# Tuning a nanobody against bacteriohemerythrin

The target is bacteriohemerythrin from Comamonadaceae: MNTRLSQGHEAAENPLIWSDAFLLGYGPMDDTHREFVAVVSALIGSDDTRIAACFAEVEKHLRDHFSTEDRWMVETDFPPRDCHIDEHAAVLKSLEEVKERLVQGDFFTVRDFARELAKWFPGHADYLDSALSHWMSKLRTGGKPIVLRRKLSFDGSVIPETK

The starting binder is this nanobody: EVQLVESGGGLVQPGGSLRLSCAASGVTLRILLVGWFRQAPGKGREFVATHMNYRGRVRTNYADSVKGRFTISRDNAGNSVYLQMNSLRAEDTAVYYCLFLGPIVGGGPRMKFYWGQGTQVTVSS

Numbering runs sequentially along each chain, without an antibody scheme. The target site has a hydrophobic patch around Phe78, Pro79, Pro80, Ala131 and Trp135, bordered by a helix carrying the acidic Asp82, Asp86 and Glu87. The binder's CDR2 faces that helix, while CDR3 covers the patch and reaches target Asp126. All structures and outcomes here are computed rather than measured, so real binding may differ.

## 1. Arg55 and Arg110

When it comes to leucine in place of Arg55 and asparagine in place of Arg110, predicted binding stays about where it was. Position 55 loses its salt bridge to target Glu87, but the pose shifts and binder Arg57 takes it over, which may compensate. Asn110 touches only target Ser130, giving up arginine's backbone hydrogen bonds and its salt bridge to target Asp126. The starting design remains the parent sequence, meaning the best so far.

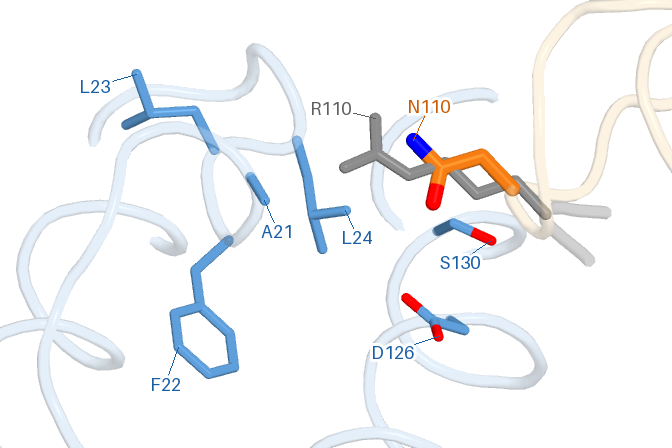
Asparagine (orange) in place of Arg110 (gray), with target residues including Leu24, Asp126 and Ser130 in blue. Each close-up shows one of several predicted models, with close polar atoms joined by dashes; the discussion ignores those that don't recur across predictions.

## 2. Tyr54 and Arg59

If I had to sum up serine in place of Tyr54 and histidine in place of Arg59, the prediction would be "much worse". Tyr54 normally rests against target Cys83 and Leu128 and hydrogen-bonds to Glu87, while binder Arg59 pairs with target Asp82 and Asp86. The variant has no reliable pose, plausibly because serine lacks the bulk and histidine is mostly uncharged.

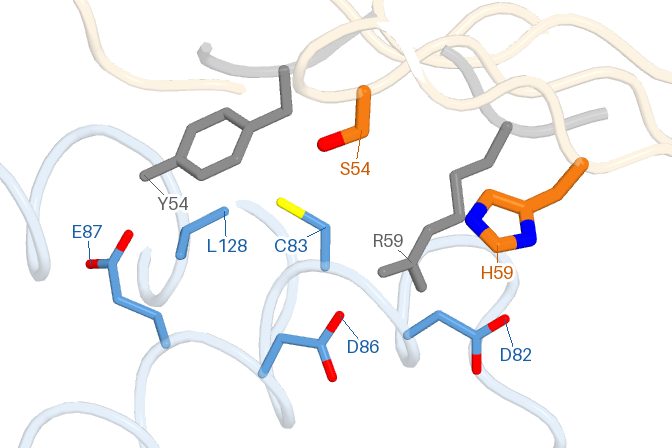
Serine and histidine in place of Tyr54 and Arg59, near target Asp82, Cys83, Asp86 and Glu87.

## 3. Leu101, Arg110 and Phe113

With methionine in place of Leu101, lysine in place of Arg110 and tyrosine in place of Phe113, modelled binding comes out far weaker, with no dependable placement. In the parent sequence, Leu101 and Phe113 cover target Pro80 and Ala131, and Arg110 pairs with target Asp126. Burying tyrosine's hydroxyl in a greasy patch could be costly, though I can't separate the swaps.

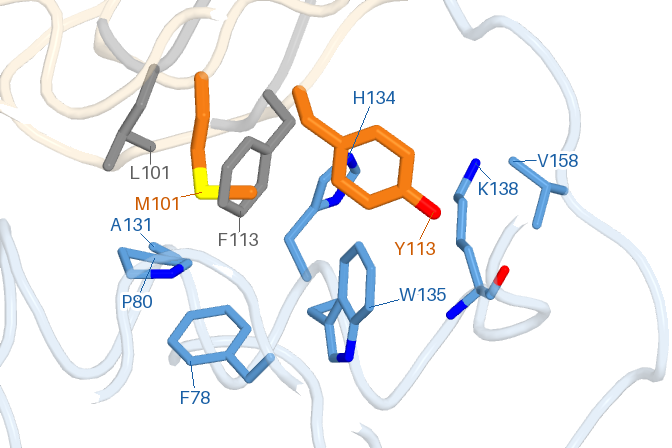
Tyrosine and methionine in place of Phe113 and Leu101, near target Phe78, Pro80, Ala131 and Trp135.

## 4. Thr50, Arg57 and Arg59

Put valine in place of Thr50, leucine in place of Arg57 and methionine in place of Arg59, and the nanobody is expected to bind less readily. Thr50 only grazes target Pro79, and Arg57 has no stable partner. The new pose is uncertain, but I suspect position 59, since neutral methionine cannot replace its salt bridges to target Asp82 and Asp86.

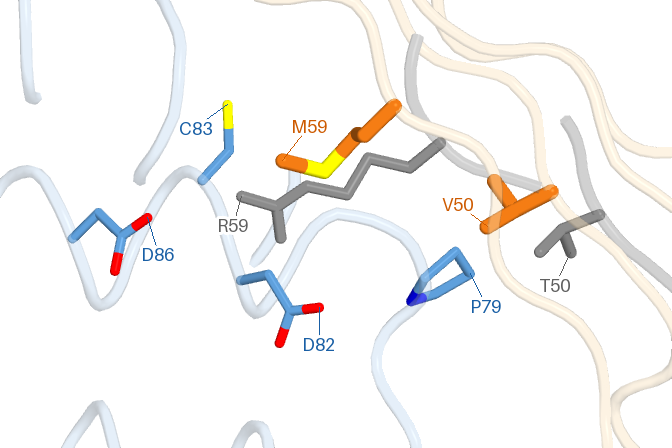
Methionine and valine in place of Arg59 and Thr50, near target Pro79, Asp82 and Asp86.

## 5. Tyr54 and Phe113

Using isoleucine in place of Tyr54 and glutamine in place of Phe113 seems to diminish predicted affinity sharply, and no convincing pose emerges. Phe113 ordinarily nestles among the target's Phe78, Pro79, Pro80, Ala131 and Trp135, where polar glutamine is probably a poor match. Isoleucine, meanwhile, cannot supply tyrosine's hydrogen bond to target Glu87.

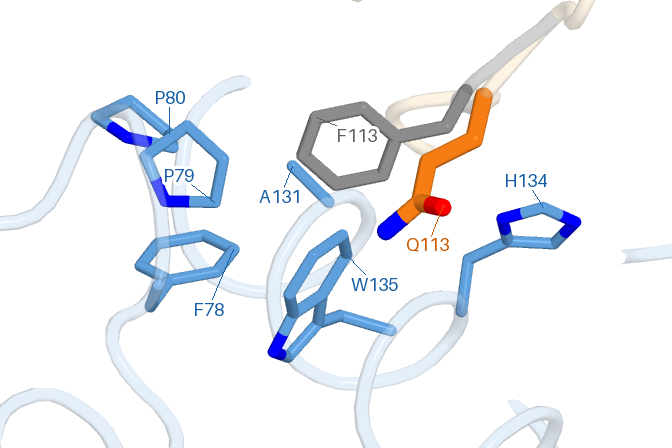
Glutamine in place of Phe113, laid onto the parent sequence's pose, near target Phe78, Pro80 and Trp135.

## 6. Arg30 and Tyr54

Now, when it comes to serine in place of Arg30 and lysine in place of Tyr54, computed binding gets worse. Arg30 has no lasting target contact, which points toward position 54. Lysine might seem a natural partner for target Glu87, but its flexible chain probably cannot reproduce the ring's fit against target Cys83 and Leu128. There is no trustworthy pose to check.

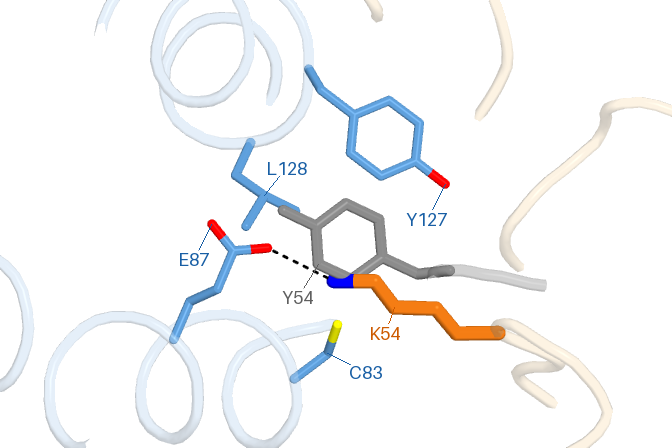
Lysine in place of Tyr54, near target Cys83, Glu87, Tyr127 and Leu128.

## 7. Tyr54 and Arg55

My summary of valine in place of Tyr54 and tyrosine in place of Arg55 would be "predicted to be far worse". Both original side chains engage target Glu87, by hydrogen bond and salt bridge respectively. The variant finds no clear binding position, so a tyrosine one residue along apparently cannot make up for those losses.

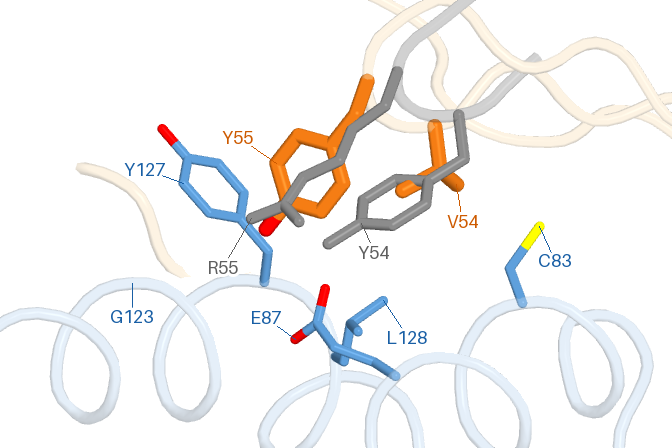
Valine and tyrosine in place of Tyr54 and Arg55, near target Cys83, Glu87 and Leu128.

## 8. Met52, Asn53 and Met111

With isoleucine in place of Met52, glutamate in place of Asn53 and glutamine in place of Met111, predicted binding comes out stronger than for the parent sequence. Ile52 still lies against target Pro80 and Cys83, and position 53 still lacks a steady partner. Gln111 keeps methionine's contacts with target Tyr127 and Ala131 and the backbone hydrogen bond to Ser130.

Binder Arg59 gains a hydrogen bond to the backbone of target Asp82, but otherwise the contacts explain little. This variant becomes the parent sequence.

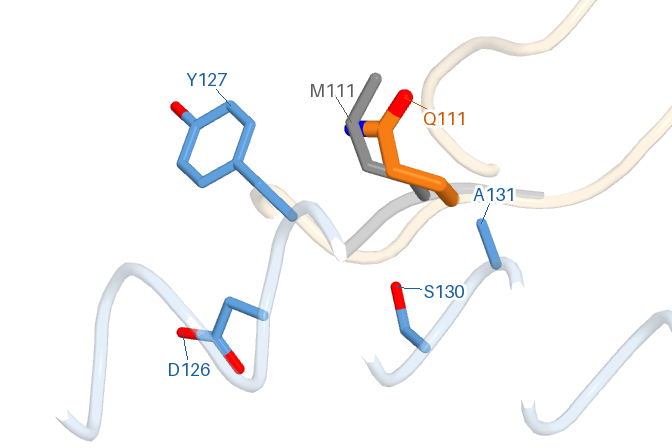
Glutamine in place of Met111, near target Tyr127, Ser130 and Ala131.

## 9. Leu99, Arg110 and Lys112

Put proline in place of Leu99, lysine in place of Arg110 and glutamine in place of Lys112, and the nanobody is expected to bind far less readily. The original residues meet target Pro79, Asp126 and His134 respectively, and the variant cannot be placed reliably. Proline restricts the backbone and removes its amide hydrogen, so it may distort the base of CDR3, though the other swaps could contribute.

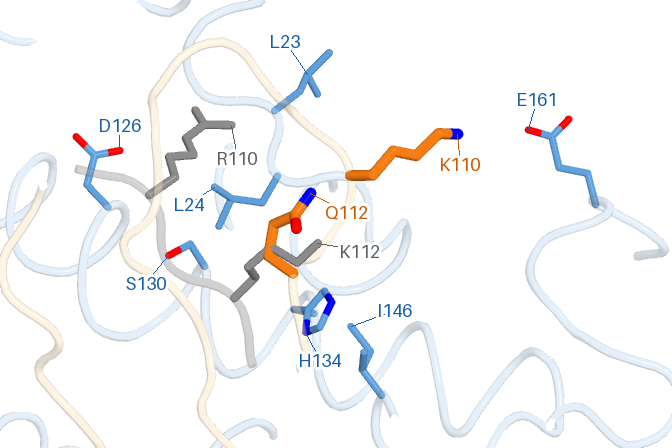
Lysine and glutamine in place of Arg110 and Lys112, laid onto the parent sequence's pose, near target Asp126 and His134.

## 10. Val105, Pro109 and Arg110

Using proline in place of Val105, threonine in place of Pro109 and lysine in place of Arg110 seems to enhance predicted affinity. Thr109 stays against target Tyr127 and adds a hydrogen bond to target Asp126, which proline cannot donate. Lys110 keeps the salt bridge to that aspartate and the hydrogen bond to target Ala21's backbone, losing the one to Leu23. Position 105 has no steady contact either way.

The new hydrogen bond is a plausible cause, and lysine's acceptance here suggests that variants 3 and 9 suffer from their other changes. All three swaps carry forward.

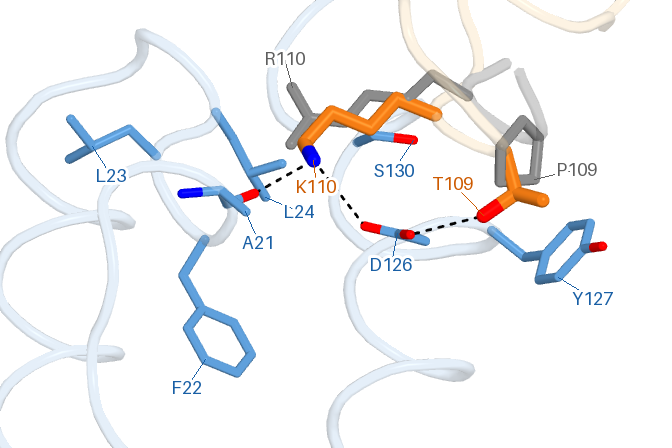
Lysine and threonine in place of Arg110 and Pro109, near target Ala21, Asp126 and Tyr127.

## 11. Leu33 and Pro103

When it comes to methionine in place of Leu33 and alanine in place of Pro103, modelled binding gets better. Met33 covers target Pro79 and Pro80 as leucine does, and neither residue at 103 holds a target contact. Binder Leu32 and Lys110 even lose some packing, against target Tyr127 and Asp126 respectively. The contacts don't explain the gain, although flexible methionine may fit the proline rings better. Both swaps join the parent sequence.

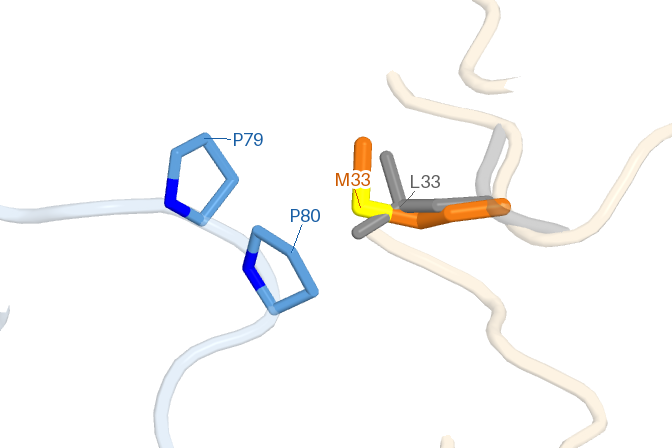
Methionine in place of Leu33, beside target Pro79 and Pro80.

## 12. Arg30 and Tyr54

If I had to sum up leucine in place of Arg30 and serine in place of Tyr54, the computed verdict would be "much worse". Arg30 merely brushes target Tyr127, whereas Tyr54 fits against target Cys83, Glu87 and Leu128. No credible pose results. As in variant 2, serine keeps a hydroxyl but probably lacks the reach and surface of the ring.

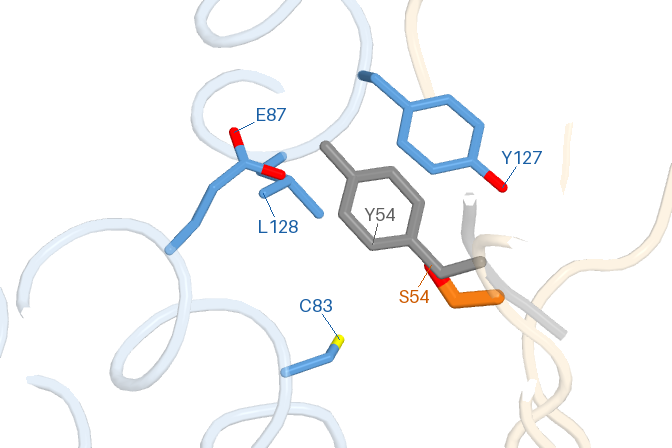
Serine in place of Tyr54, near target Cys83, Glu87 and Leu128.

## 13. Ile52, Arg55 and Lys112

With tyrosine in place of Ile52, leucine in place of Arg55 and serine in place of Lys112, predicted binding comes out far weaker. Tyr52 still meets target Pro80 and Cys83, and Ser112 still meets target His134. Leu55 hardly reaches target Glu87, and binder Arg57 takes over the salt bridge as in variant 1. This time, though, Tyr54 loses its hold on target Glu87 as well as Cys83, perhaps crowded by the larger Tyr52.

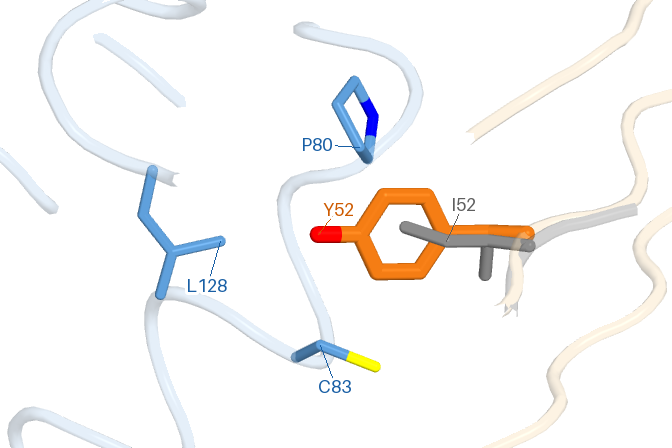
Tyrosine in place of Ile52, near target Pro80, Cys83 and Leu128.

## 14. Arg30, Lys110 and Lys112

Put lysine in place of Arg30, arginine in place of Lys110 and serine in place of Lys112, and the nanobody is expected to bind less readily. Position 30 loses a marginal touch on target Tyr127, Arg110 regains the hydrogen bond to target Leu23's backbone, and Ser112 stays against target His134. These contacts don't account for the drop, although losing length and charge at 112 might matter.

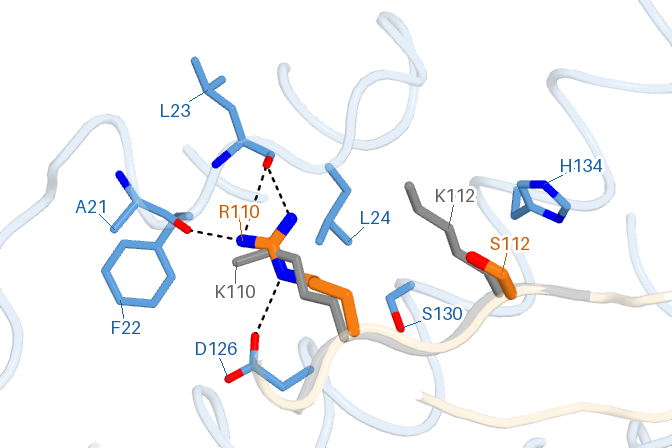
Arginine and serine in place of Lys110 and Lys112, near target Leu23, Asp126 and His134.

## 15. Leu32, Ile52 and Tyr54

Using isoleucine in place of Leu32, methionine in place of Ile52 and lysine in place of Tyr54 seems to diminish modelled affinity greatly, leaving the pose unresolved. Leu32 only skims target Tyr127, and the starting design accommodates Met52. The likeliest cause is again losing the tyrosine that spans target Cys83, Glu87 and Leu128.

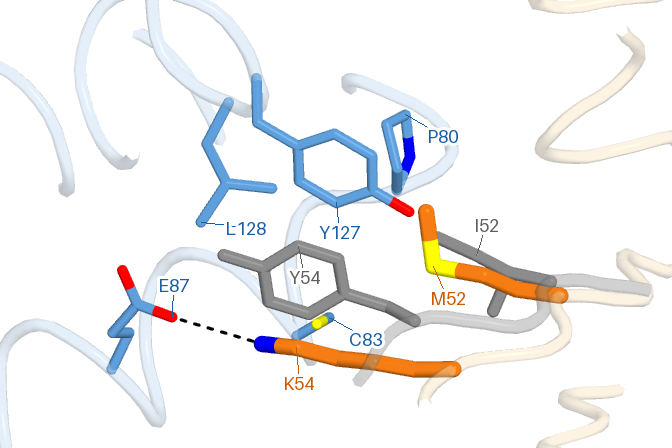
Lysine and methionine in place of Tyr54 and Ile52, near target Pro80, Cys83 and Glu87.

## What this target wants

The best design overall is variant 11, which includes the swaps from variants 8 and 10 and is predicted to bind far better than the start, with a confidently modelled interface.

Its sequence is: EVQLVESGGGLVQPGGSLRLSCAASGVTLRILMVGWFRQAPGKGREFVATHIEYRGRVRTNYADSVKGRFTISRDNAGNSVYLQMNSLRAEDTAVYYCLFLGAIPGGGTKQKFYWGQGTQVTVSS

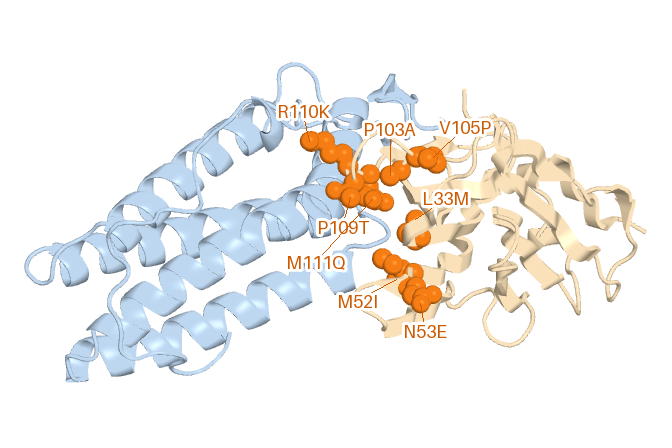
The final complex, with the target pale blue, the binder pale orange and side chains that differ from the start as orange spheres.

The predictions favor nonpolar cover over the target's Pro79, Pro80 and Ala131 patch, supplied by binder Met33, Phe37, Ile52, Leu101 and Phe113. Along the acidic helix they favor Tyr54's ring and hydroxyl, with positive Arg55 and Arg59 facing target Glu87 and Asp86, although binder Arg57 can apparently stand in for Arg55. At target Asp126, the preferred design pairs a hydrogen-bond donor, Thr109, with a positive charge, Lys110, while the long Gln111 and Lys112 lie against target Tyr127 and His134.

The predictions argue most consistently against replacing binder Tyr54. They also disfavor variants with a more polar residue at 113, a neutral one at 59 or 112, a bulky ring at 52 or proline at 99. Every variant combines several swaps, so each of these single-position preferences remains an inference.